Mutating a helical minibinder against a Jiella BLUF domain protein

This site on the BLUF domain-containing protein from Jiella posed a mixed chemical problem. Greasy methionine and phenylalanine side chains lay among charged groups and exposed backbone, spread over a helix, strands and loops. A 91-residue minibinder had to cover the former without stranding the latter. All structures and binding effects here were computed rather than measured.

Target sequence: MRHISYTSMANELTQDEFSGILAHARQANEERQICGAIAFDGRMITQILQGPATEVDELYLRIQSDRRHTGVVLQSRADIDASQFEGFGLTRMTPSDLFMIAMTIEERYGAGDSSAVPLFGRVS

Starting binder: QRRISRYFKEYILRRLRKLAKGLSSEDKERILEILRRAKRSGDIDEAVDELADFAESTENKPAAGFLILILVLLEGRYEGAFDDVIDILEQ

This is the structural model for those sequences.
Amino acid sequence: MRHISYTSMANELTQDEFSGILAHARQANEERQICGAIAFDGRMITQILQGPATEVDELYLRIQSDRRHTGVVLQSRADIDASQFEGFGLTRMTPSDLFMIAMTIEERYGAGDSSAVPLFGRVS
Amino acid sequence: QRRISRYFKEYILRRLRKLAKGLSSEDKERILEILRRAKRSGDIDEAVDELADFAESTENKPAAGFLILILVLLEGRYEGAFDDVIDILEQ
């Protein structure tokens, strides 16, 4: 199972446009067995994606080419044993807070102890 | 004031040092001017706006990554972040 996280800038993305993206992403990710979380503060996006490696890697390529945001920077990438999210959706955390969670996941895999990472956040 | 783990700050600073190697002198000077001005004035909101605009407009991947990590540091209110980033850019 693949874990990735990224941060990007979406200064011109309205809340209505973001809500539409989120609704589409929830359905598409469920169909591909991708779970995780997305945070958006009106300017910056942080997203965690966890799922089958092929599906996650293909989704990340599409994210990099999406013109509705820029400056896509991969923050973490690791192979994990099990999902740490119950689905995919919006978190109430800030993009910075979600970034710190993604780094905690990567660091625990770097230490060889992936089983100690708690399930992070319920998403809507 | 929120204090965030020293571990996370050091991790971000390590990534910033690596990305700084991909910055042009022009980009470094532009970022330095924004940070130094914000430090003098105390106007962090203006600095965030300028850094975010730069991150959105640049086509240099290392520069975009650098700017985004600065924004993460500023949002997280890491103690000493301005001085640490300025030090990285001056090397």
């Amino acid at each position: 199972m693949r874990h990735i996280s990224y941060t990007s800038m979406a200064n011109e993305l309205t809340q209505d446009e973001f809500s539409g993206i989120l609704a589409h992403a929830r359905q598409a990710n469920e169909e591909r067995q991708i779970c995780g979380a997305i945070a958006f503060d009106g300017r910056m996006i942080t997203q965690i994606l966890q799922g089958p490696a092929t599906e996650v890697d293909e989704l990340y390529l599409r994210i990099q080419s999406d013109r509705r945001h820029t400056g896509v920077v991969l923050q973490s990438r690791a192979d994990i044993d099990a999902s740490q999210f119950e689905g995919f959706g919006l978190t109430r955390m800030t993009p910075s807070d979600l970034f710190m969670i993604a780094m905690t996941i990567e660091e625990r895999y770097g230490a060889g102890d992936s089983s100690a990472v708690p399930l992070f956040g319920r998403v809507s | 004031q929120r204090r965030i783990s020293r571990y996370f700050k050091e991790y971000i600073l390590r990534r910033l040092r690596k990305l700084a190697k991909g910055l042009s002198s022009e980009d470094k000077e532009r970022i330095l001017e924004i940070l130094r001005r914000a430090k003098r004035s105390g106007d962090i909101d203006e600095a965030v706006d300028e850094l975010a605009d730069f991150a959105e407009s640049t086509e240099n991947k290392p520069a975009a990554g650098f700017l985004i990590l600065i924004l993460v540091l500023l949002e997280g209110r890491y103690e000493g972040a301005f001085d640490d980033v300025i030090d990285i850019l001056e090397q």

Each trial mutated the parent sequence, meaning the best binder so far, and was compared with it.

1. Glu75→Leu altered binder helix 4, where the glutamate hydrogen-bonded to the backbone of target Ser96 but sat near the like charge of target Asp41. The mutation made a poorer predicted binder, and the parent sequence stayed. No reliable binding mode emerged. Losing the hydrogen bond may have cost more than removing the repulsion saved.

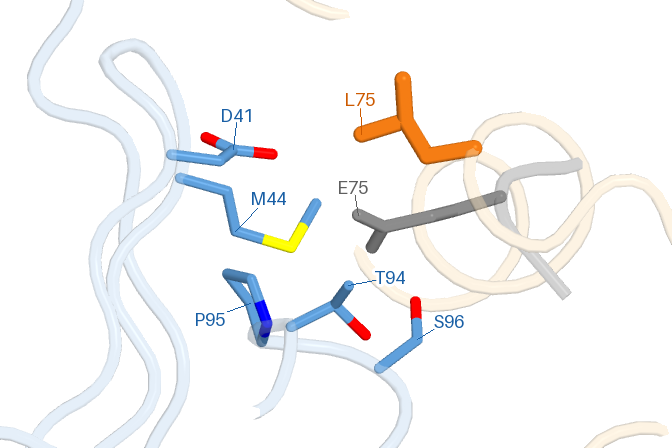
Glu75→Leu near target Asp41 and Ser96, with the old side chain gray, the new one orange and target residues blue. Dashes in these pictures mark polar contacts in a single prediction; a bond that most other predictions lack is treated as absent in the text.

2. Ile68→Trp replaced a helix 4 residue lying against target Thr7, Ser8, Met9 and Gly71. Modeling suggested that the binder lost affinity, so Ile68 remained. The variant could not be placed with confidence, perhaps because the indole was too bulky to lie against this strand.

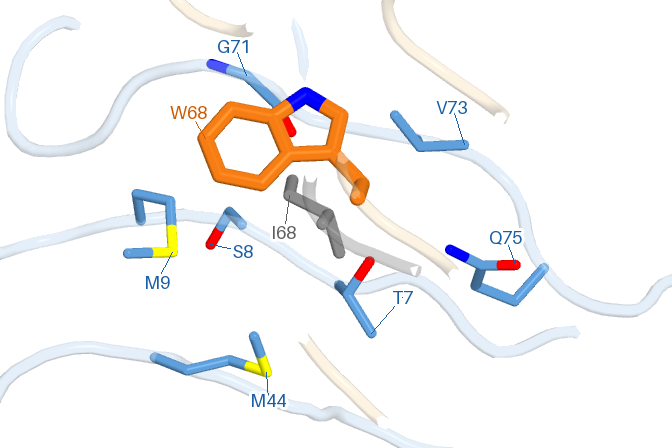
Ile68→Trp beside target Thr7, Ser8, Met9 and Gly71.

3. Glu75→Thr revisited the glutamate between target Asp41 and Ser96. The complex was predicted to be about equally stable, and the parent sequence was unchanged. Threonine also hydrogen-bonded to Ser96. Taken with the leucine result, this suggested that a polar group mattered here more than charge.

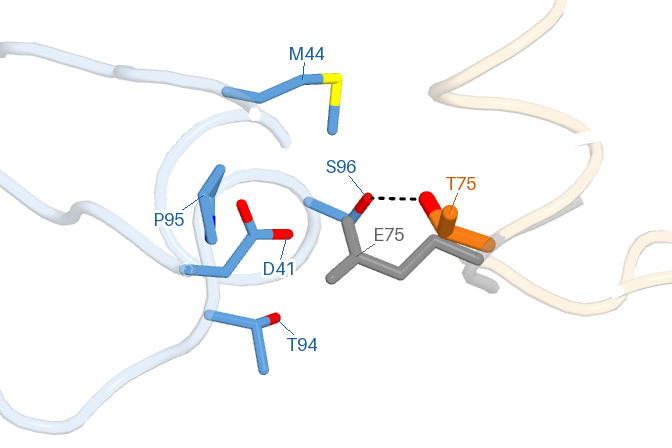
Glu75→Thr near target Asp41 and Ser96.

4. Ala64→Tyr enlarged a helix 4 residue that only grazed target Gly71 and Val73. Relative to the parent sequence, this made a far better predicted binder, and it was carried forward. Tyrosine packed against target Met9, Thr70, Gly71 and Val73 and hydrogen-bonded to the backbone of Met9 and Gly71. It probably filled vacant space while satisfying exposed backbone groups. Binder Arg2 also gained a salt bridge to target Asp97.

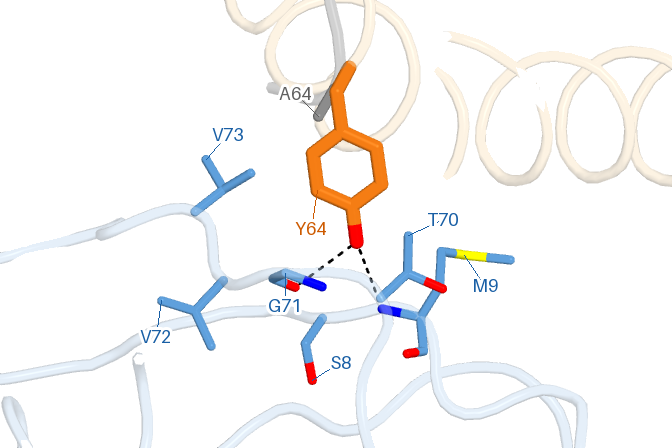
Ala64→Tyr among target Met9, Thr70, Gly71 and Val73.

5. Tyr11→Met changed a helix 1 residue that rested on target Met103 and hydrogen-bonded to the backbone of target Gln75. The binder lost affinity in the model, and Tyr11 was kept. Methionine still reached Met103, but it had no hydroxyl for the backbone bond, a likely cause of the loss. The hydrogen bonds of nearby binder Arg15 also rearranged.

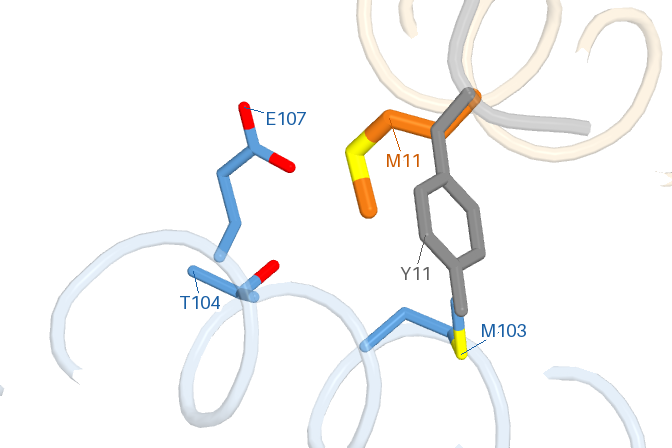
Tyr11→Met near target Met103, with the old binder laid onto the new pose.

6. Asp45→Glu lengthened a helix 3 residue with no steady contact to the target. The predicted complex was much less stable, and the mutation was dropped. No dependable arrangement was found, and the contacts did not explain why so conservative a change mattered.

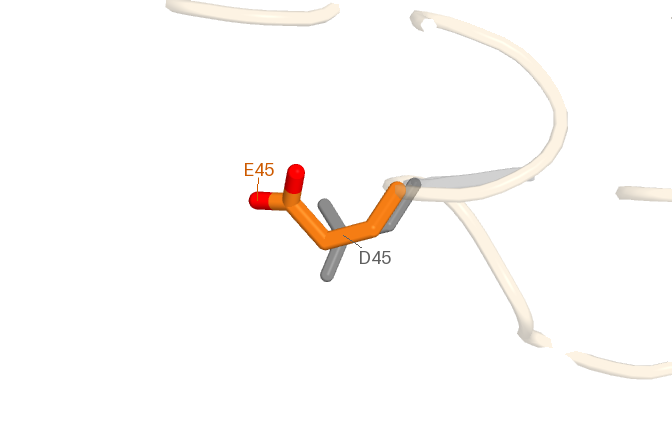
Asp45→Glu, with no target residue close enough to be drawn.

7. Arg15→Phe replaced the helix 1 arginine that hydrogen-bonded to target Gln75 and the backbone of target Leu74. This made a far poorer predicted binder, so Arg15 stayed. The model gave no trustworthy complex. A phenyl ring cannot donate those bonds and presumably left this strand without its polar partner.

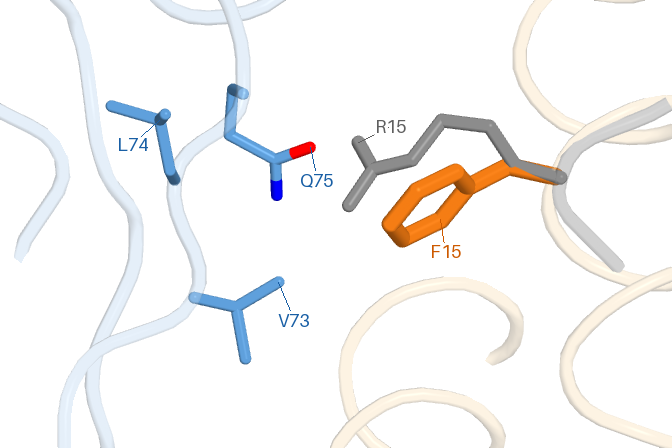
Arg15→Phe near target Leu74 and Gln75, with the variant laid onto the earlier design's pose.

8. Gly76→Glu added a side chain where helix 4 just brushed target Ser96. Modeling suggested a large loss of affinity, and glycine was retained. The variant found no convincing fit. Glutamate may have crowded the start of the target helix or brought negative charge too near target Asp97.

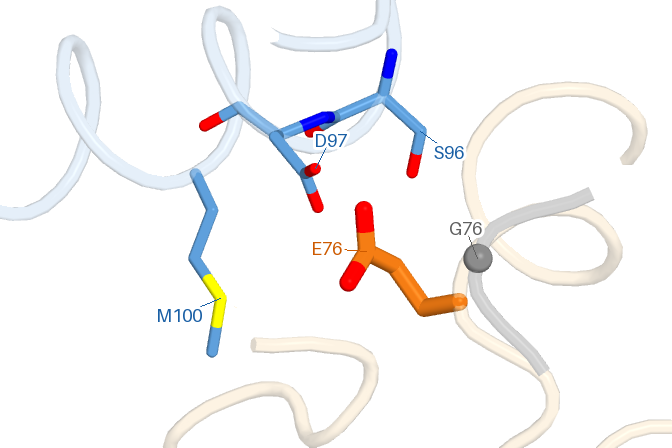
Gly76→Glu near target Ser96 and Asp97, with the variant laid onto the earlier design's pose.

9. Ala55→Lys changed a helix 3 residue in glancing contact with target Met9. The complex was computed to be much less stable, and the parent sequence stood. Its geometry was uncertain, but a long, charged side chain plausibly suited this hydrophobic neighbor badly.

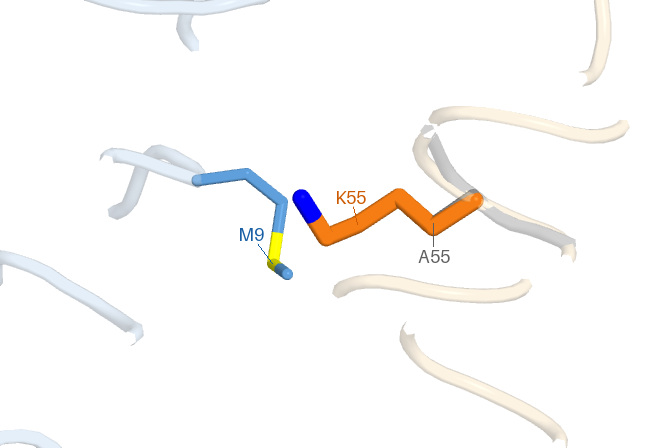
Ala55→Lys beside target Met9, with the variant laid onto the earlier design's pose.

10. Ala52→Glu put an acid on helix 3 where alanine lay against target Arg43. It made a poorer predicted binder and was not kept. Glutamate formed a salt bridge with Arg43 and touched target Met9. However, binder Phe8, Arg15 and Leu71 lost contacts with target Phe99, Gln75 and Met44, respectively. The new ion pair apparently did not repay the disturbed fit.

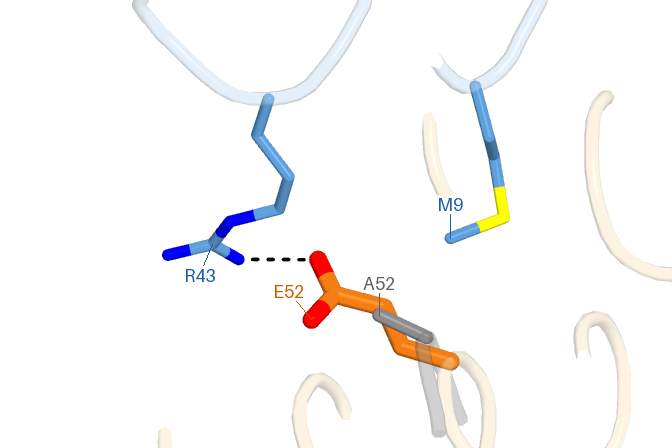
Ala52→Glu beside target Met9 and Arg43.

11. Ser5→Arg replaced a helix 1 serine that scarcely reached target Glu107. Modeling suggested that the binder gained much affinity, and this became the parent sequence. Arginine itself only skimmed target Asp97 and Met100. Binder Tyr7 gained contacts with target Met103 and Glu107, and binder Tyr11 with target Phe99, while binder Arg2 and Tyr78 lost theirs. Helix 1 may have settled better, though the arginine's own contacts did not explain the gain.

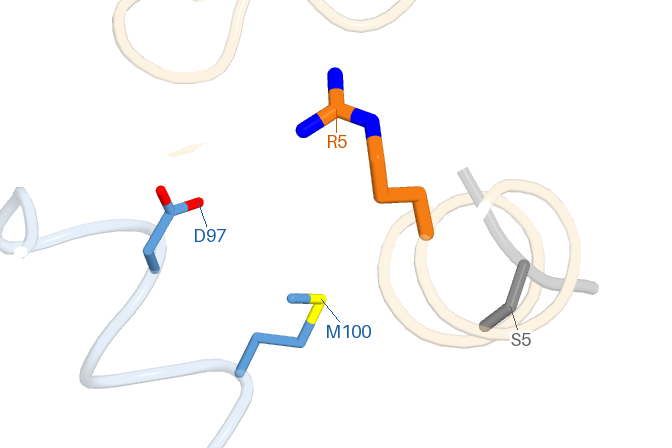
Ser5→Arg near target Asp97 and Met100, with the old binder laid onto the new pose.

12. Ile68→Glu changed the helix 4 isoleucine now covering target Thr7, Ser8, Met9 and Val73. The predicted complex was far less stable, so Ile68 stayed. No credible binding mode appeared. Burying a carboxylate would be costly, and together with the tryptophan result this pointed to a need for a medium-sized nonpolar residue.

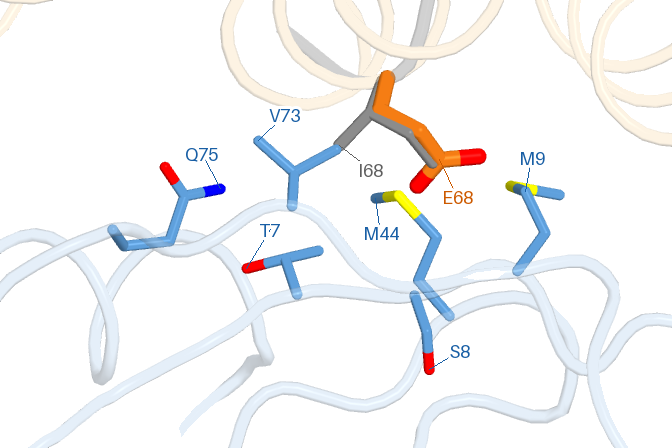
Ile68→Glu near target Thr7, Ser8, Met9 and Val73, with the variant laid onto the earlier design's pose.

13. Phe8→Trp enlarged the helix 1 ring sitting on target Phe99, Met100 and Met103. This made a much poorer predicted binder and was discarded. Tryptophan kept both methionines but left Phe99 for target Thr104 and Glu107, and binder Ile4, Tyr7 and Tyr11 each lost a contact. The larger ring probably displaced the helix.

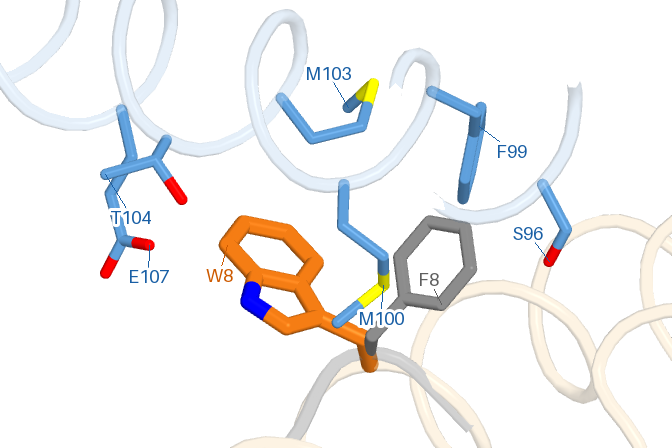
Phe8→Trp along target Phe99, Met100, Met103, Thr104 and Glu107.

14. Tyr64→His swapped the helix 4 ring that covered target Met9 and Thr70 through Val73 and bonded to the backbone of Met9 and Gly71. Modeled affinity fell sharply, and Tyr64 was kept. The variant had no well-defined placement. Histidine, like the original alanine, was probably too short to supply both the packing and the hydrogen bonds.

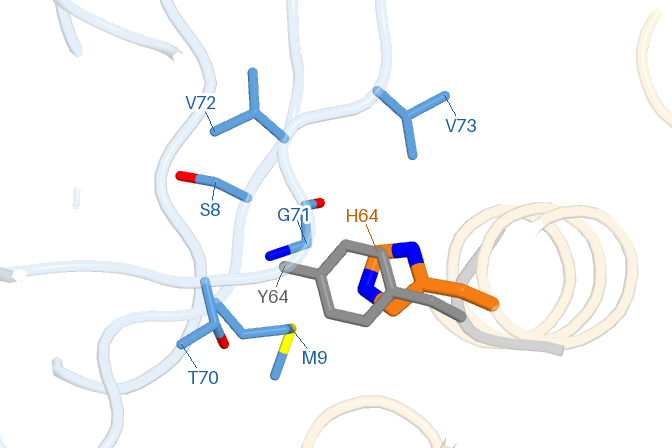
Tyr64→His among target Met9, Thr70, Gly71 and Val73.

15. Leu71→Phe altered a helix 4 residue nestled against target Met9 and Met44. The complex was predicted to be much less stable, and leucine remained. Phenylalanine kept both contacts and added target Arg43, but binder Ile4, Tyr7 and Phe8 each lost packing on the target helix. Extra bulk here may have tilted helix 1 away.

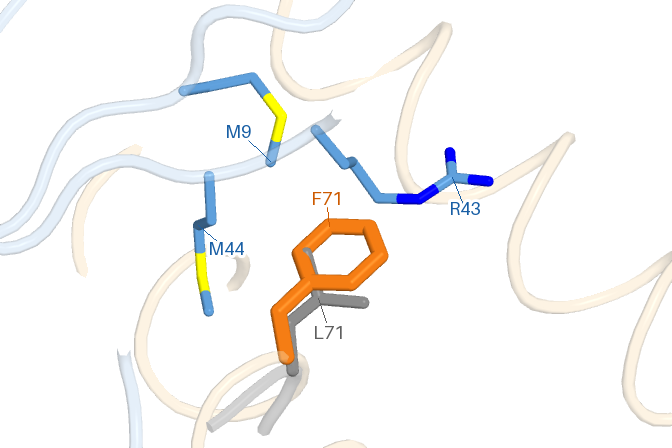
Leu71→Phe beside target Met9, Arg43 and Met44.

16. Phe8→Ile returned to the ring on target Phe99, Met100 and Met103. Relative to the parent sequence, it made a far poorer predicted binder and was dropped. Isoleucine touched the same residues, so its own contacts did not account for the result. Binder Ile4 and Tyr7 lost their hold on the target helix, which may have contributed.

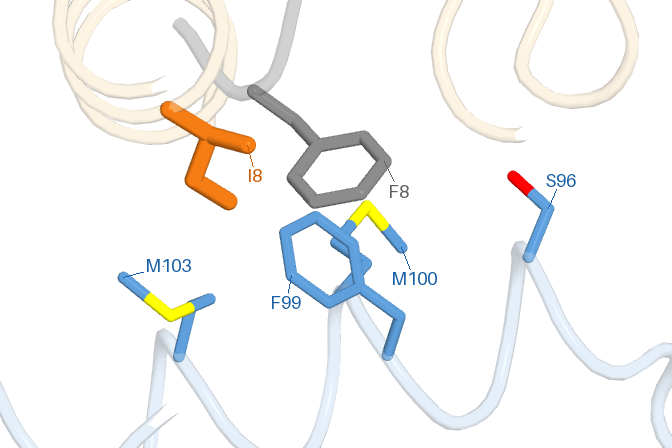
Phe8→Ile against target Phe99, Met100 and Met103.

17. Tyr11→Val shortened the helix 1 residue that now covered target Phe99 and Met103 and bonded to the backbone of target Gln75. Modeling suggested a large loss of affinity, so Tyr11 stayed. Valine hardly reached target Met103 and Glu107, and a new salt bridge from binder Arg15 to target Glu106 evidently did not compensate. Like methionine, valine lacked the hydroxyl, and it gave up packing too.

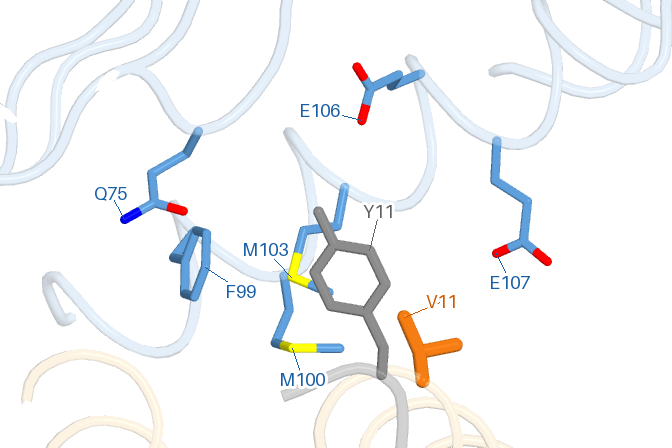
Tyr11→Val near target Gln75, Phe99, Met103 and Glu107.

18. Phe8→Val/Val72→Leu changed helices 1 and 4 together. Phe8 lay on target Phe99, Met100 and Met103, while binder Val72 touched target Ser96 and Phe99 and made a backbone hydrogen bond to Ser96. The predicted complex was more stable, and both mutations were kept. Val8 and Leu72 preserved those contacts, and Leu72 also reached target Thr7, Met44 and Pro95. Binder Gly76 gained a backbone bond to Ser96, although binder Tyr7 and Tyr11 lost some contacts. Shrinking one side chain while enlarging another may have redistributed bulk around Phe99, but neither mutation was tested alone, so neither could take the credit.

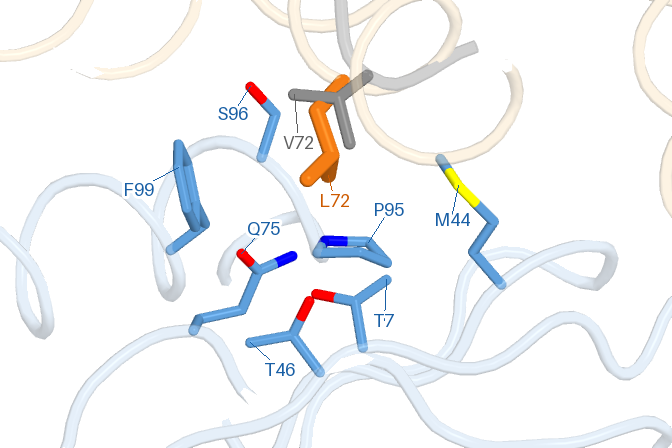
Val72→Leu among target Thr7, Met44, Pro95, Ser96 and Phe99.

The best design overall carried Ser5→Arg/Phe8→Val/Ala64→Tyr/Val72→Leu. It was predicted to bind far better than the starting binder, with a confidently modeled interface.

Final binder: QRRIRRYVKEYILRRLRKLAKGLSSEDKERILEILRRAKRSGDIDEAVDELADFAESTENKPAYGFLILILLLLEGRYEGAFDDVIDILEQ

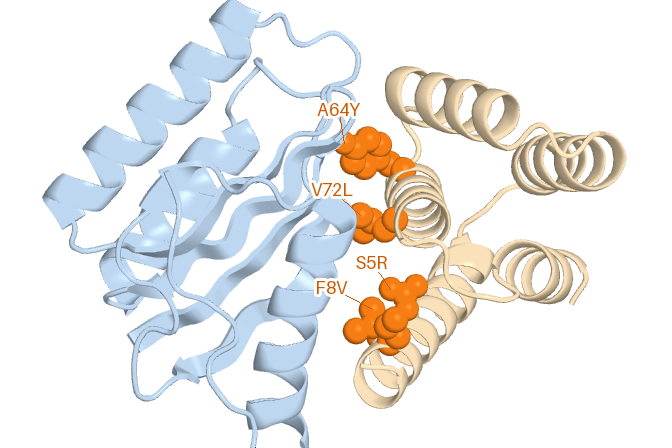
The whole final complex, with the target pale blue, the binder pale orange and side chains that differ from the start as orange spheres.

For this target, the predictions favored close-fitting hydrophobic packing bordered by hydrogen bonds to backbone. On binder helix 4, that meant Tyr64 bonding to target Met9 and Gly71, medium aliphatic residues at 68 and 71 over target Met9, a hydrogen-bonding side chain at 75, and glycine at 76. On helix 1, they favored Tyr11 and Arg15 for the target's Leu74 and Gln75, plus Arg5 for less clear reasons. Position 8 covered target Phe99, Met100 and Met103, either as phenylalanine or as valine paired with Leu72. On helix 3, Asp45, Ala52 and Ala55 were best left alone. The predictions argued against larger aromatics at binder positions 8, 68 and 71, new charges at 52, 55, 68 and 76, and trading away the polar groups at 11, 15 and 75.